A histidine at the start of a short helix, flanked by a proline, a glycine and nearby methionine and isoleucine side chains, marked the binding site on CopI, a copper-resistance cuproprotein from Pseudomonadota. Charged residues bordered this patch.

Target sequence: MKNRILRPALLCVAALFATTAQADAGHDHGSAHAGAHAHDADTPYGRPGDAAKAQRTVRVVMSDTMRFDPATITVRRGETVRFVAANGGRIEHEFVLGTTASLKAHAQEMRAMPDMQHADPGAVRVAAGASGEIVWQFTKAGSFEFACLIPGHFEAGMVGKVVVR

Starting binder, a helical miniprotein of 78 residues: SEEELKERAQKIIFEEYVEAEVKDRKLPKTRRLKQELRALKEAFIKKMREERRPGDPEILEEFMRELDKLLEKFKKAQ

Backbone model:
């Protein structure tokens, strides 16, 4: 399998994070959303995990028929999981954690700016035949999702589920 | 509409796959190859509209296999 090179038209989503960090109470003001670390609010589905604390590895295969295998992953609240997203296809895919709402909104944004690259610890874009890794700690029980947000792929149903108990 | 979005998505995916496969196999884009690829893309869209709801993964899988057969013929003719 030959690797597919991403298009050079990089649109940095993180470039807009600085404008959202305009909360002016002195404390959050100096913390750009993308640059703030210990003071950022966690996502509804957790936060970036410490690889040294990963309790297990879950391999997820992505296919050109717009599927993840397995399509549903169950984890425990508090668990740190290493996801290995393996692209078994011939086109590029992504593994992006989120909620149903956040992934849908992000998919709409990606349709407008298809060459946008992610600088998100909860996301990895994987060339054909390659593998990528995300380490994530799930801090709240609930039903969350993962998806490929490359234009067309999400709309074709390339979505999986993470159940946190 | 949701149906139109699904059909458009499948067309985008198939076009992406065609581009990747032609490039990977280093096939020259001759007039004959372009004509055959256009016909295959048109047949894919027609099949989605006539038999099933847009976004049926079995139809996409079928046409990916038809593409592989087509491109293998062109590769052998080199």
């Amino acid at each position: 399998m030959k690797n597919r090179i991403l298009r050079p038209a990089l649109l940095c989503v993180a470039a807009l994070f600085a404008t959202t960090a305009q909360a002016d109470a002195g404390h959050d003001h100096g913390s750009a959303h993308a640059g703030a670390h210990a003071h950022d609010a966690d996502t509804p589905y957790g936060r970036p995990g410490d690889a040294a604390k990963a309790q297990r590895t879950v391999r997820v295969v992505m296919s050109d028929t717009m599927r993840f295998d397995p399509a549903t992953i169950t984890v425990r609240r508090g668990e740190t999981v290493r996801f290995v997203a393996a692209n078994g296809g011939r086109i590029e895919h992504e593994f992006v954690l989120g909620t149903t709402a956040s992934l849908k909104a992000h998919a709409q944004e990606m349709r407008a700016m298809p060459d946008m690259q992610h600088a998100d610890p909860g996301a990895v874009r994987v060339a054909a035949g390659a593998s990528g890794e995300i380490v994530w700690q799930f801090t709240k029980a609930g039903s969350f999702e993962f998806a490929c947000l490359i234009p067309g792929h999400f709309e074709a149903g390339m979505v999986g589920k993470v159940v946190v108990r | 509409s949701e149906e139109e979005l699904k059909e458009r998505a499948q067309k985008i995916i198939f076009e992406e796959y065609v581009e990747a496969e032609v490039k990977d196999r280093k096939l020259p884009k001759t007039r004959r190859l372009k004509q055959e690829l256009r016909a295959l893309k048109e047949a894919f869209i027609k099949k989605m509209r006539e038999e099933r709801r847009p976004g049926d993964p079995e139809i996409l899988e079928e046409f990916m296999r038809e593409l592989d057969k087509l491109l293998e013929k062109f590769k052998k003719a080199q």

All structures and outcomes here were computed, with no affinity measurement behind them. At the outset, binder helix 1 laid Ala9, Ile13, Glu16, Tyr17 and Glu21 across the site around target His153, while helix 3 met the stretch from target Asp64 to Arg67. Each variant was built on the baseline, the best design up to that point, and compared with it.

## Variant 1: position 73

Lys73→Glu left predicted binding essentially unchanged. Neither side chain at this helix 3 position made steady contact with CopI, which probably explains why the charge reversal was tolerated, although binder Glu21 stopped packing against target Arg90. The starting design remained the baseline.

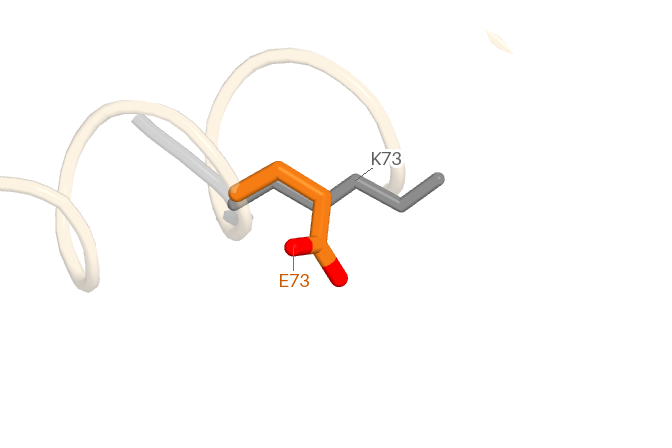
Lys73→Glu, with the old side chain gray and the new one orange; target residues, blue in other close-ups, are too distant to appear. Each close-up shows one of several predicted models, with close polar atoms joined by dashes; the text counts only contacts that most of the models share.

## Variant 2: positions 5 and 16

Leu5→Glu + Glu16→Gln gave a predicted gain and became the baseline. On binder helix 1, Leu5 had only grazed target Glu155, whereas Glu5 packed against it. Gln16 kept the glutamate's contact with target Ile91 and its hydrogen bond to His153, and added a hydrogen bond to the backbone of target Pro151.

An amide can donate a hydrogen to a backbone carbonyl, which a charged carboxylate cannot. That is a plausible source of the gain, though the two mutations were not tested separately.

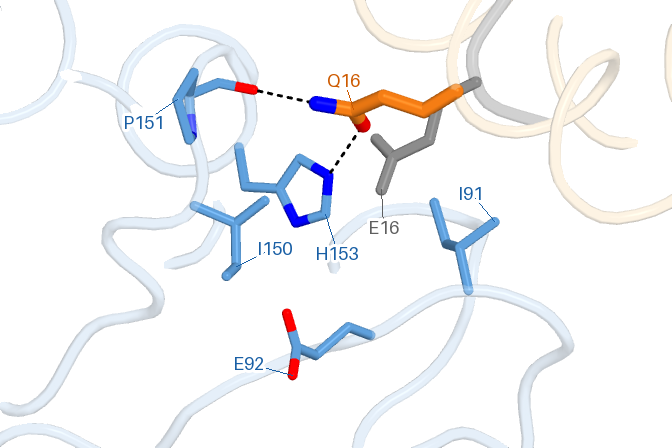
Glu16→Gln beside target Ile91, Pro151 and His153.

## Variant 3: position 64

Met64→Leu brought a predicted gain and was carried forward. Both side chains rested against target Asp64 from helix 3, so the visible differences lay elsewhere. Binder Tyr17 and Leu60 gained contact with target Met66, while binder Glu61 left target Thr65. The shorter, branched leucine may have let both helices settle around the target's hydrophobic methionine.

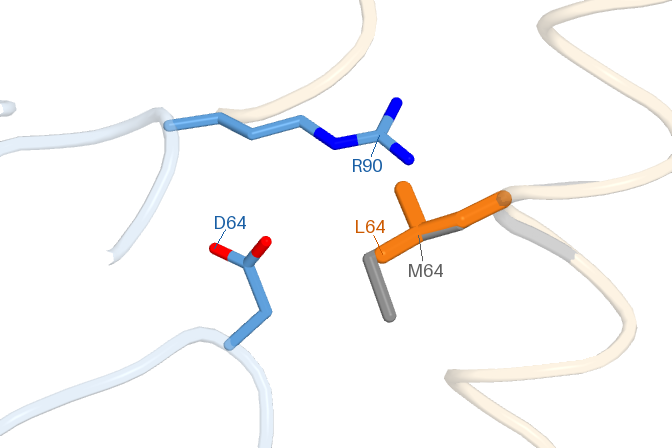
Met64→Leu near target Asp64 and Arg90, with the old binder laid onto the new pose.

## Variant 4: positions 16 and 24

Gln16→Phe + Asp24→Ser caused a large predicted loss. In the baseline, binder Gln16 hydrogen-bonded to target Pro151 and His153, and Asp24, farther along helix 1, formed a salt bridge with target Arg4. The variant could not be placed reliably on CopI, so its contacts are unknown. Phenylalanine cannot make the amide's bonds and serine has no charge, so either mutation could have contributed.

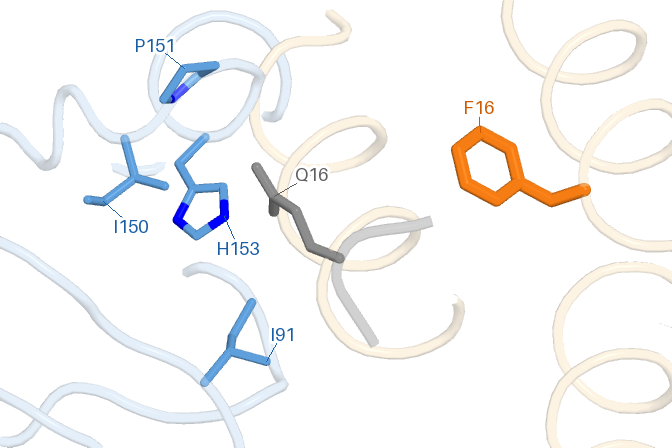
Gln16→Phe near target Ile91, Pro151 and His153, with the variant laid onto the baseline pose.

## Variant 5: position 57

Pro57→Leu led to a predicted loss. At the start of helix 3, proline and leucine alike only brushed target Thr65 and Arg67, but binder Leu64 lost its contact with target Asp64. Proline restricts the backbone and often suits a helix's first turn, so replacing it may have altered how this helix lay.

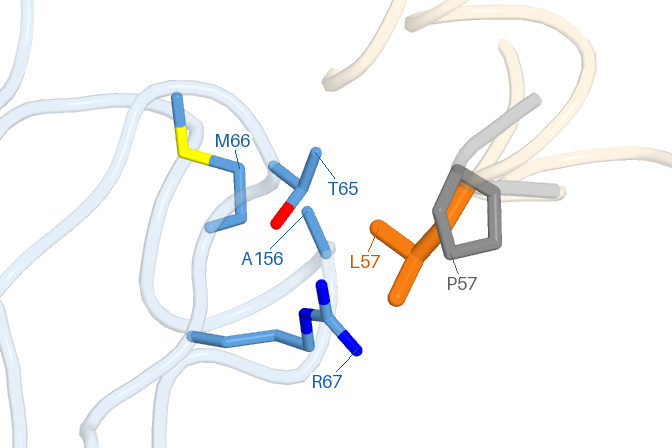
Pro57→Leu with target Thr65, Met66 and Arg67.

## Variant 6: positions 20 and 57

A large predicted loss followed Ala20→Gly + Pro57→Ala. Binder Ala20 had lightly touched target Arg90 and Ile91, and glycine made no lasting contact. Ala57 actually packed against target Thr65 more than proline had. These small changes hardly explain the result, but both mutations increase backbone freedom and may have destabilized the two contacting helices.

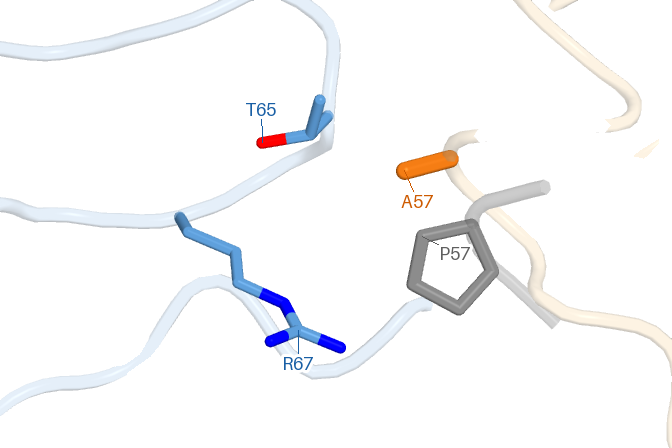
Pro57→Ala beside target Thr65 and Arg67.

## Variant 7: position 64

Leu64→Gly produced a predicted loss. Without a side chain, the position no longer reached target Asp64. Binder Tyr17 also lost its hydrogen bond to that aspartate, and both Tyr17 and Leu60 came away from target Met66. The Met66 contacts had appeared with leucine and now vanished with it, suggesting that it supported its neighbors' packing.

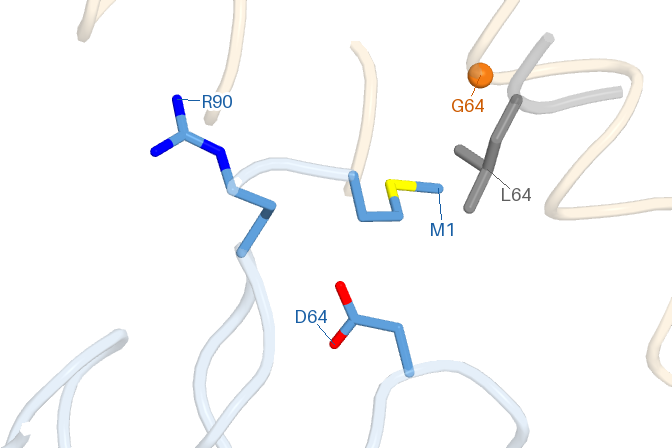
Leu64→Gly near target Asp64 and Arg90.

## Variant 8: positions 24 and 57

With Asp24→Tyr + Pro57→Glu, the predicted loss was large. The binder gave up the aspartate that paired with target Arg4 and the proline beside target Thr65 and Arg67. A glutamate near that arginine might look attractive, but no trustworthy model of the complex emerged to show such a pairing or to tell the two mutations apart.

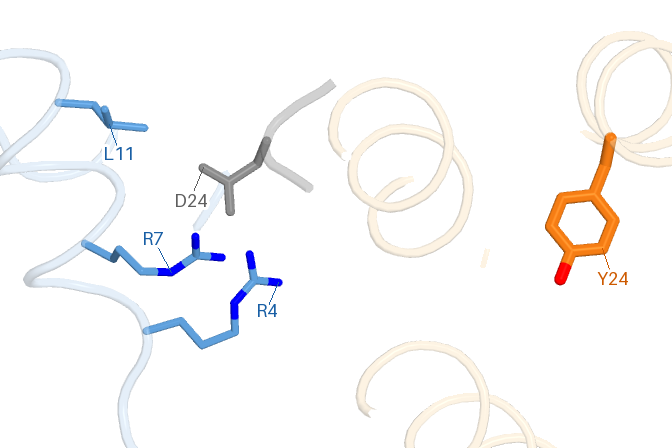
Asp24→Tyr near target Arg4, Arg7 and Leu11, with the variant superimposed on the baseline pose.

## Variant 9: positions 21 and 24

Glu21→Lys + Asp24→Ala resulted in a large predicted loss. The two helix 1 acids had formed salt bridges with target Arg90 and Arg4, respectively. Lys21 merely skimmed Arg90, and Ala24 had no stable partner. Removing both negative charges and placing a positive one near an arginine probably spoiled the electrostatic match.

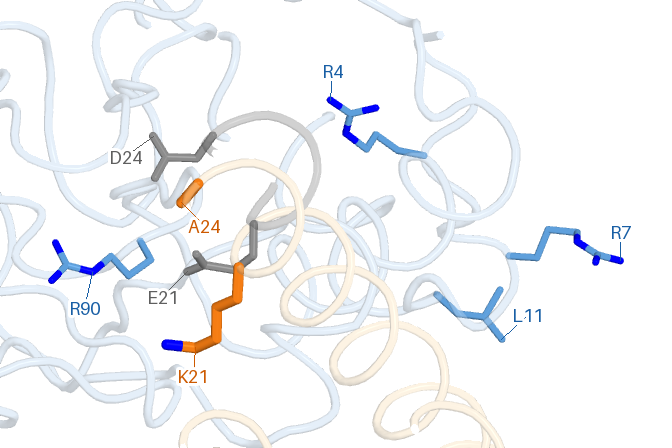
Glu21→Lys + Asp24→Ala with target Arg4, Arg7 and Arg90.

## Variant 10: positions 9, 21 and 64

Ala9→Trp + Glu21→Ala + Leu64→Arg came out as a large predicted loss. Binder Trp9 still lay against target Gly152 and Glu155, and Arg64 against target Asp64, but Ala21 could not keep the salt bridge to target Arg90. Binder Ile12 left target Pro151. Binder Tyr17 left Arg90, and its hydrogen bond moved from the side chain of Asp64 to the backbone.

A bulky ring where alanine had fitted against a glycine may have displaced helix 1, although the other two mutations could matter as much.

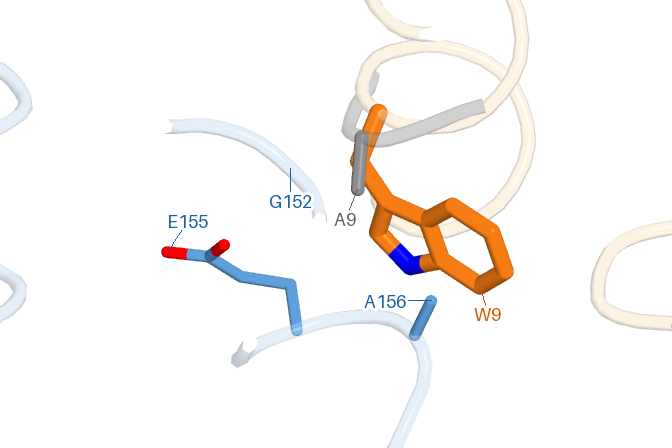
Ala9→Trp beside target Gly152, Glu155 and Ala156.

## Variant 11: positions 21 and 24

For Glu21→Tyr + Asp24→Phe, the outcome was a large predicted loss. Aromatic rings replaced the binder acids that had paired with target Arg90 and Arg4, and the binder's position became too uncertain to assign contacts. Rings can stack on arginine, but here they apparently could not substitute for negative charge.

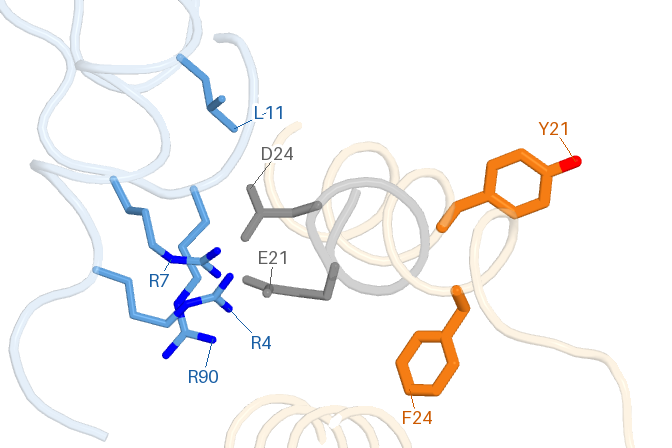
Glu21→Tyr + Asp24→Phe near target Arg4 and Arg90, with the variant laid onto the baseline pose.

## Variant 12: positions 16 and 64

Gln16→Met + Leu64→His gave a large predicted loss. Binder Met16 packed among target Ile91, Ile150 and His153 but lacked the glutamine's hydrogen bonds, while His64 still touched target Asp64. Helix 3 gained contacts with target Thr65 and Arg67. On helix 1, however, Ile12 left target Pro151, Ile13 left His153, and Tyr17 lost its hydrogen bond to Asp64. The added packing seemingly failed to make up for the disturbed fit of helix 1.

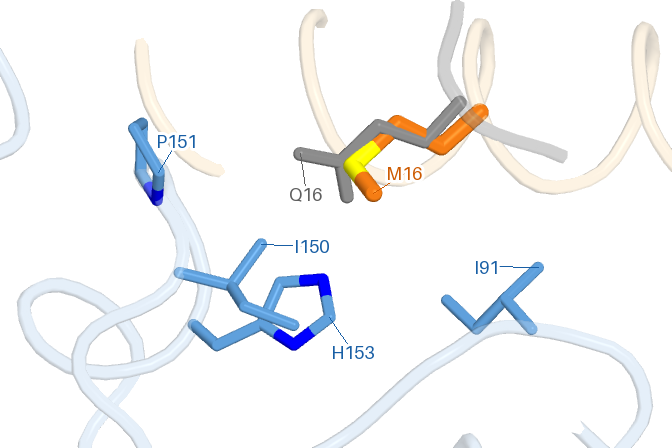
Gln16→Met among target Ile91, Ile150, Pro151 and His153.

## Variant 13: positions 10, 24 and 37

Gln10→Met + Asp24→Glu + Leu37→Val yielded a predicted gain, and all three entered the baseline. Binder Met10 grazed target Ala156, where glutamine had made no steady contact, and position 37 on helix 2 stayed away from CopI. Binder Pro57 now packed against target Arg67.

Glu24 kept the negative charge but lost the salt bridge to target Arg4, so that particular bridge was evidently dispensable. The contacts do not reveal which mutation helped.

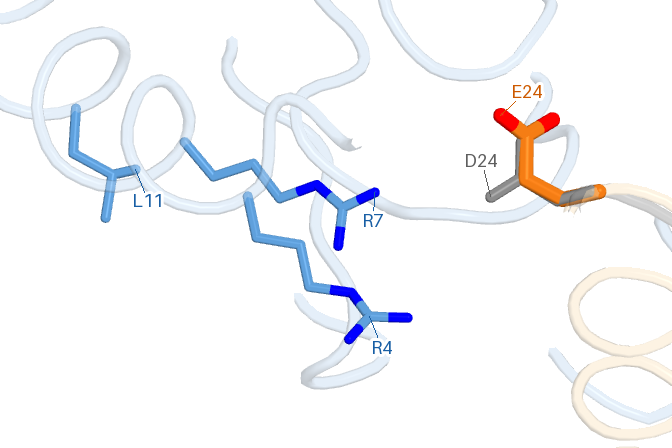
Asp24→Glu with target Arg4, Arg7 and Leu11.

## Variant 14: positions 5 and 72

Glu5→Leu + Glu72→Lys incurred a large predicted loss. Restoring binder Leu5 preserved packing against target Glu155 and removed a close pair of like charges, which should ordinarily help. Position 72 on helix 3 had no steady target contact in either form.

Elsewhere, binder Tyr17 lost its hydrogen bond to target Asp64 and its contact with Met66, and binder Asp68 lost a salt bridge to target Arg90. Binder Gln16 and Leu60 gained contacts with target Ile91 and Thr65, respectively. Both mutations made the binder less negative, which may have mattered near the target's arginines, but their own contacts offer no explanation.

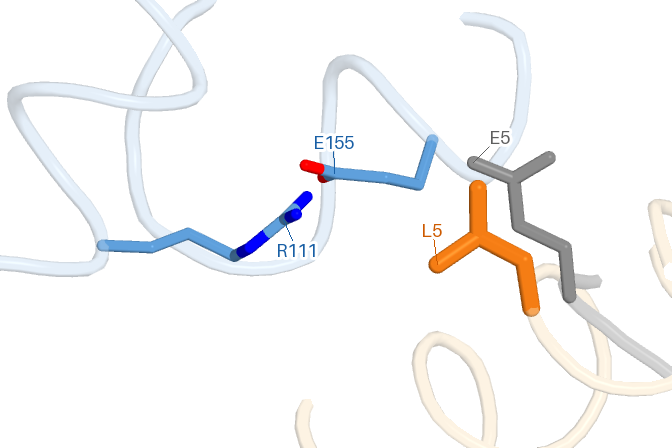
Glu5→Leu near target Arg111 and Glu155.

## Variant 15: position 74

Phe74→Ala ended in a predicted loss. Neither residue contacted CopI steadily, yet on the same helix, binder Leu60 left target Met66 and Leu64 left target Asp64. Binder Tyr17 gained a hydrogen bond to that aspartate's backbone. The phenylalanine may have braced helix 3 through packing within the binder.

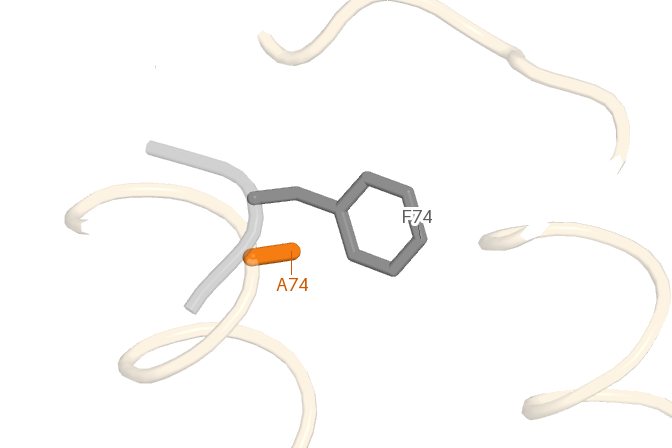
Phe74→Ala, with no target residue near enough to draw.

## What CopI asks of a binder

The best design was variant 13, a large predicted gain over the start with a confidently modelled interface. It carried Leu5→Glu + Gln10→Met + Glu16→Gln + Asp24→Glu + Leu37→Val + Met64→Leu.

Final sequence: SEEEEKERAMKIIFEQYVEAEVKERKLPKTRRLKQEVRALKEAFIKKMREERRPGDPEILEEFLRELDKLLEKFKKAQ

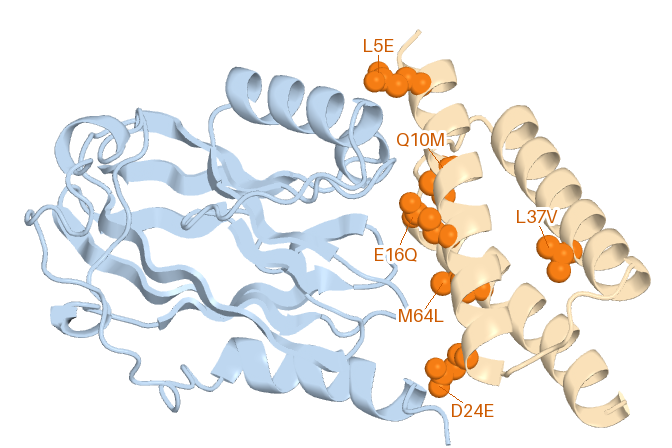
The final complex, with the target pale blue, the binder pale orange and side chains that differ from the start as orange spheres.

On binder helix 1, the predictions favored small Ala9 against target Gly152, hydrophobic Ile12 and Ile13 over target Pro151, Met66 and His153, and an amide at position 16 to hydrogen-bond with His153 and the Pro151 backbone. Binder Tyr17 combined ring packing with a hydrogen bond to target Asp64, though it and the two isoleucines were never varied. On helix 3, leucine at 64 outperformed methionine and glycine, apparently helping binder Leu60 and Tyr17 meet Met66. Acids at binder positions 21 and 68 paired with target Arg90.

The predictions also favored keeping binder Pro57 and Phe74, probably for structural support. Less certainly, because those mutations came in groups, they argued against bulk at binder position 9, hydrophobic residues at 16, glycine at 20, and loss of negative charge at 5, 21, 24 or 72.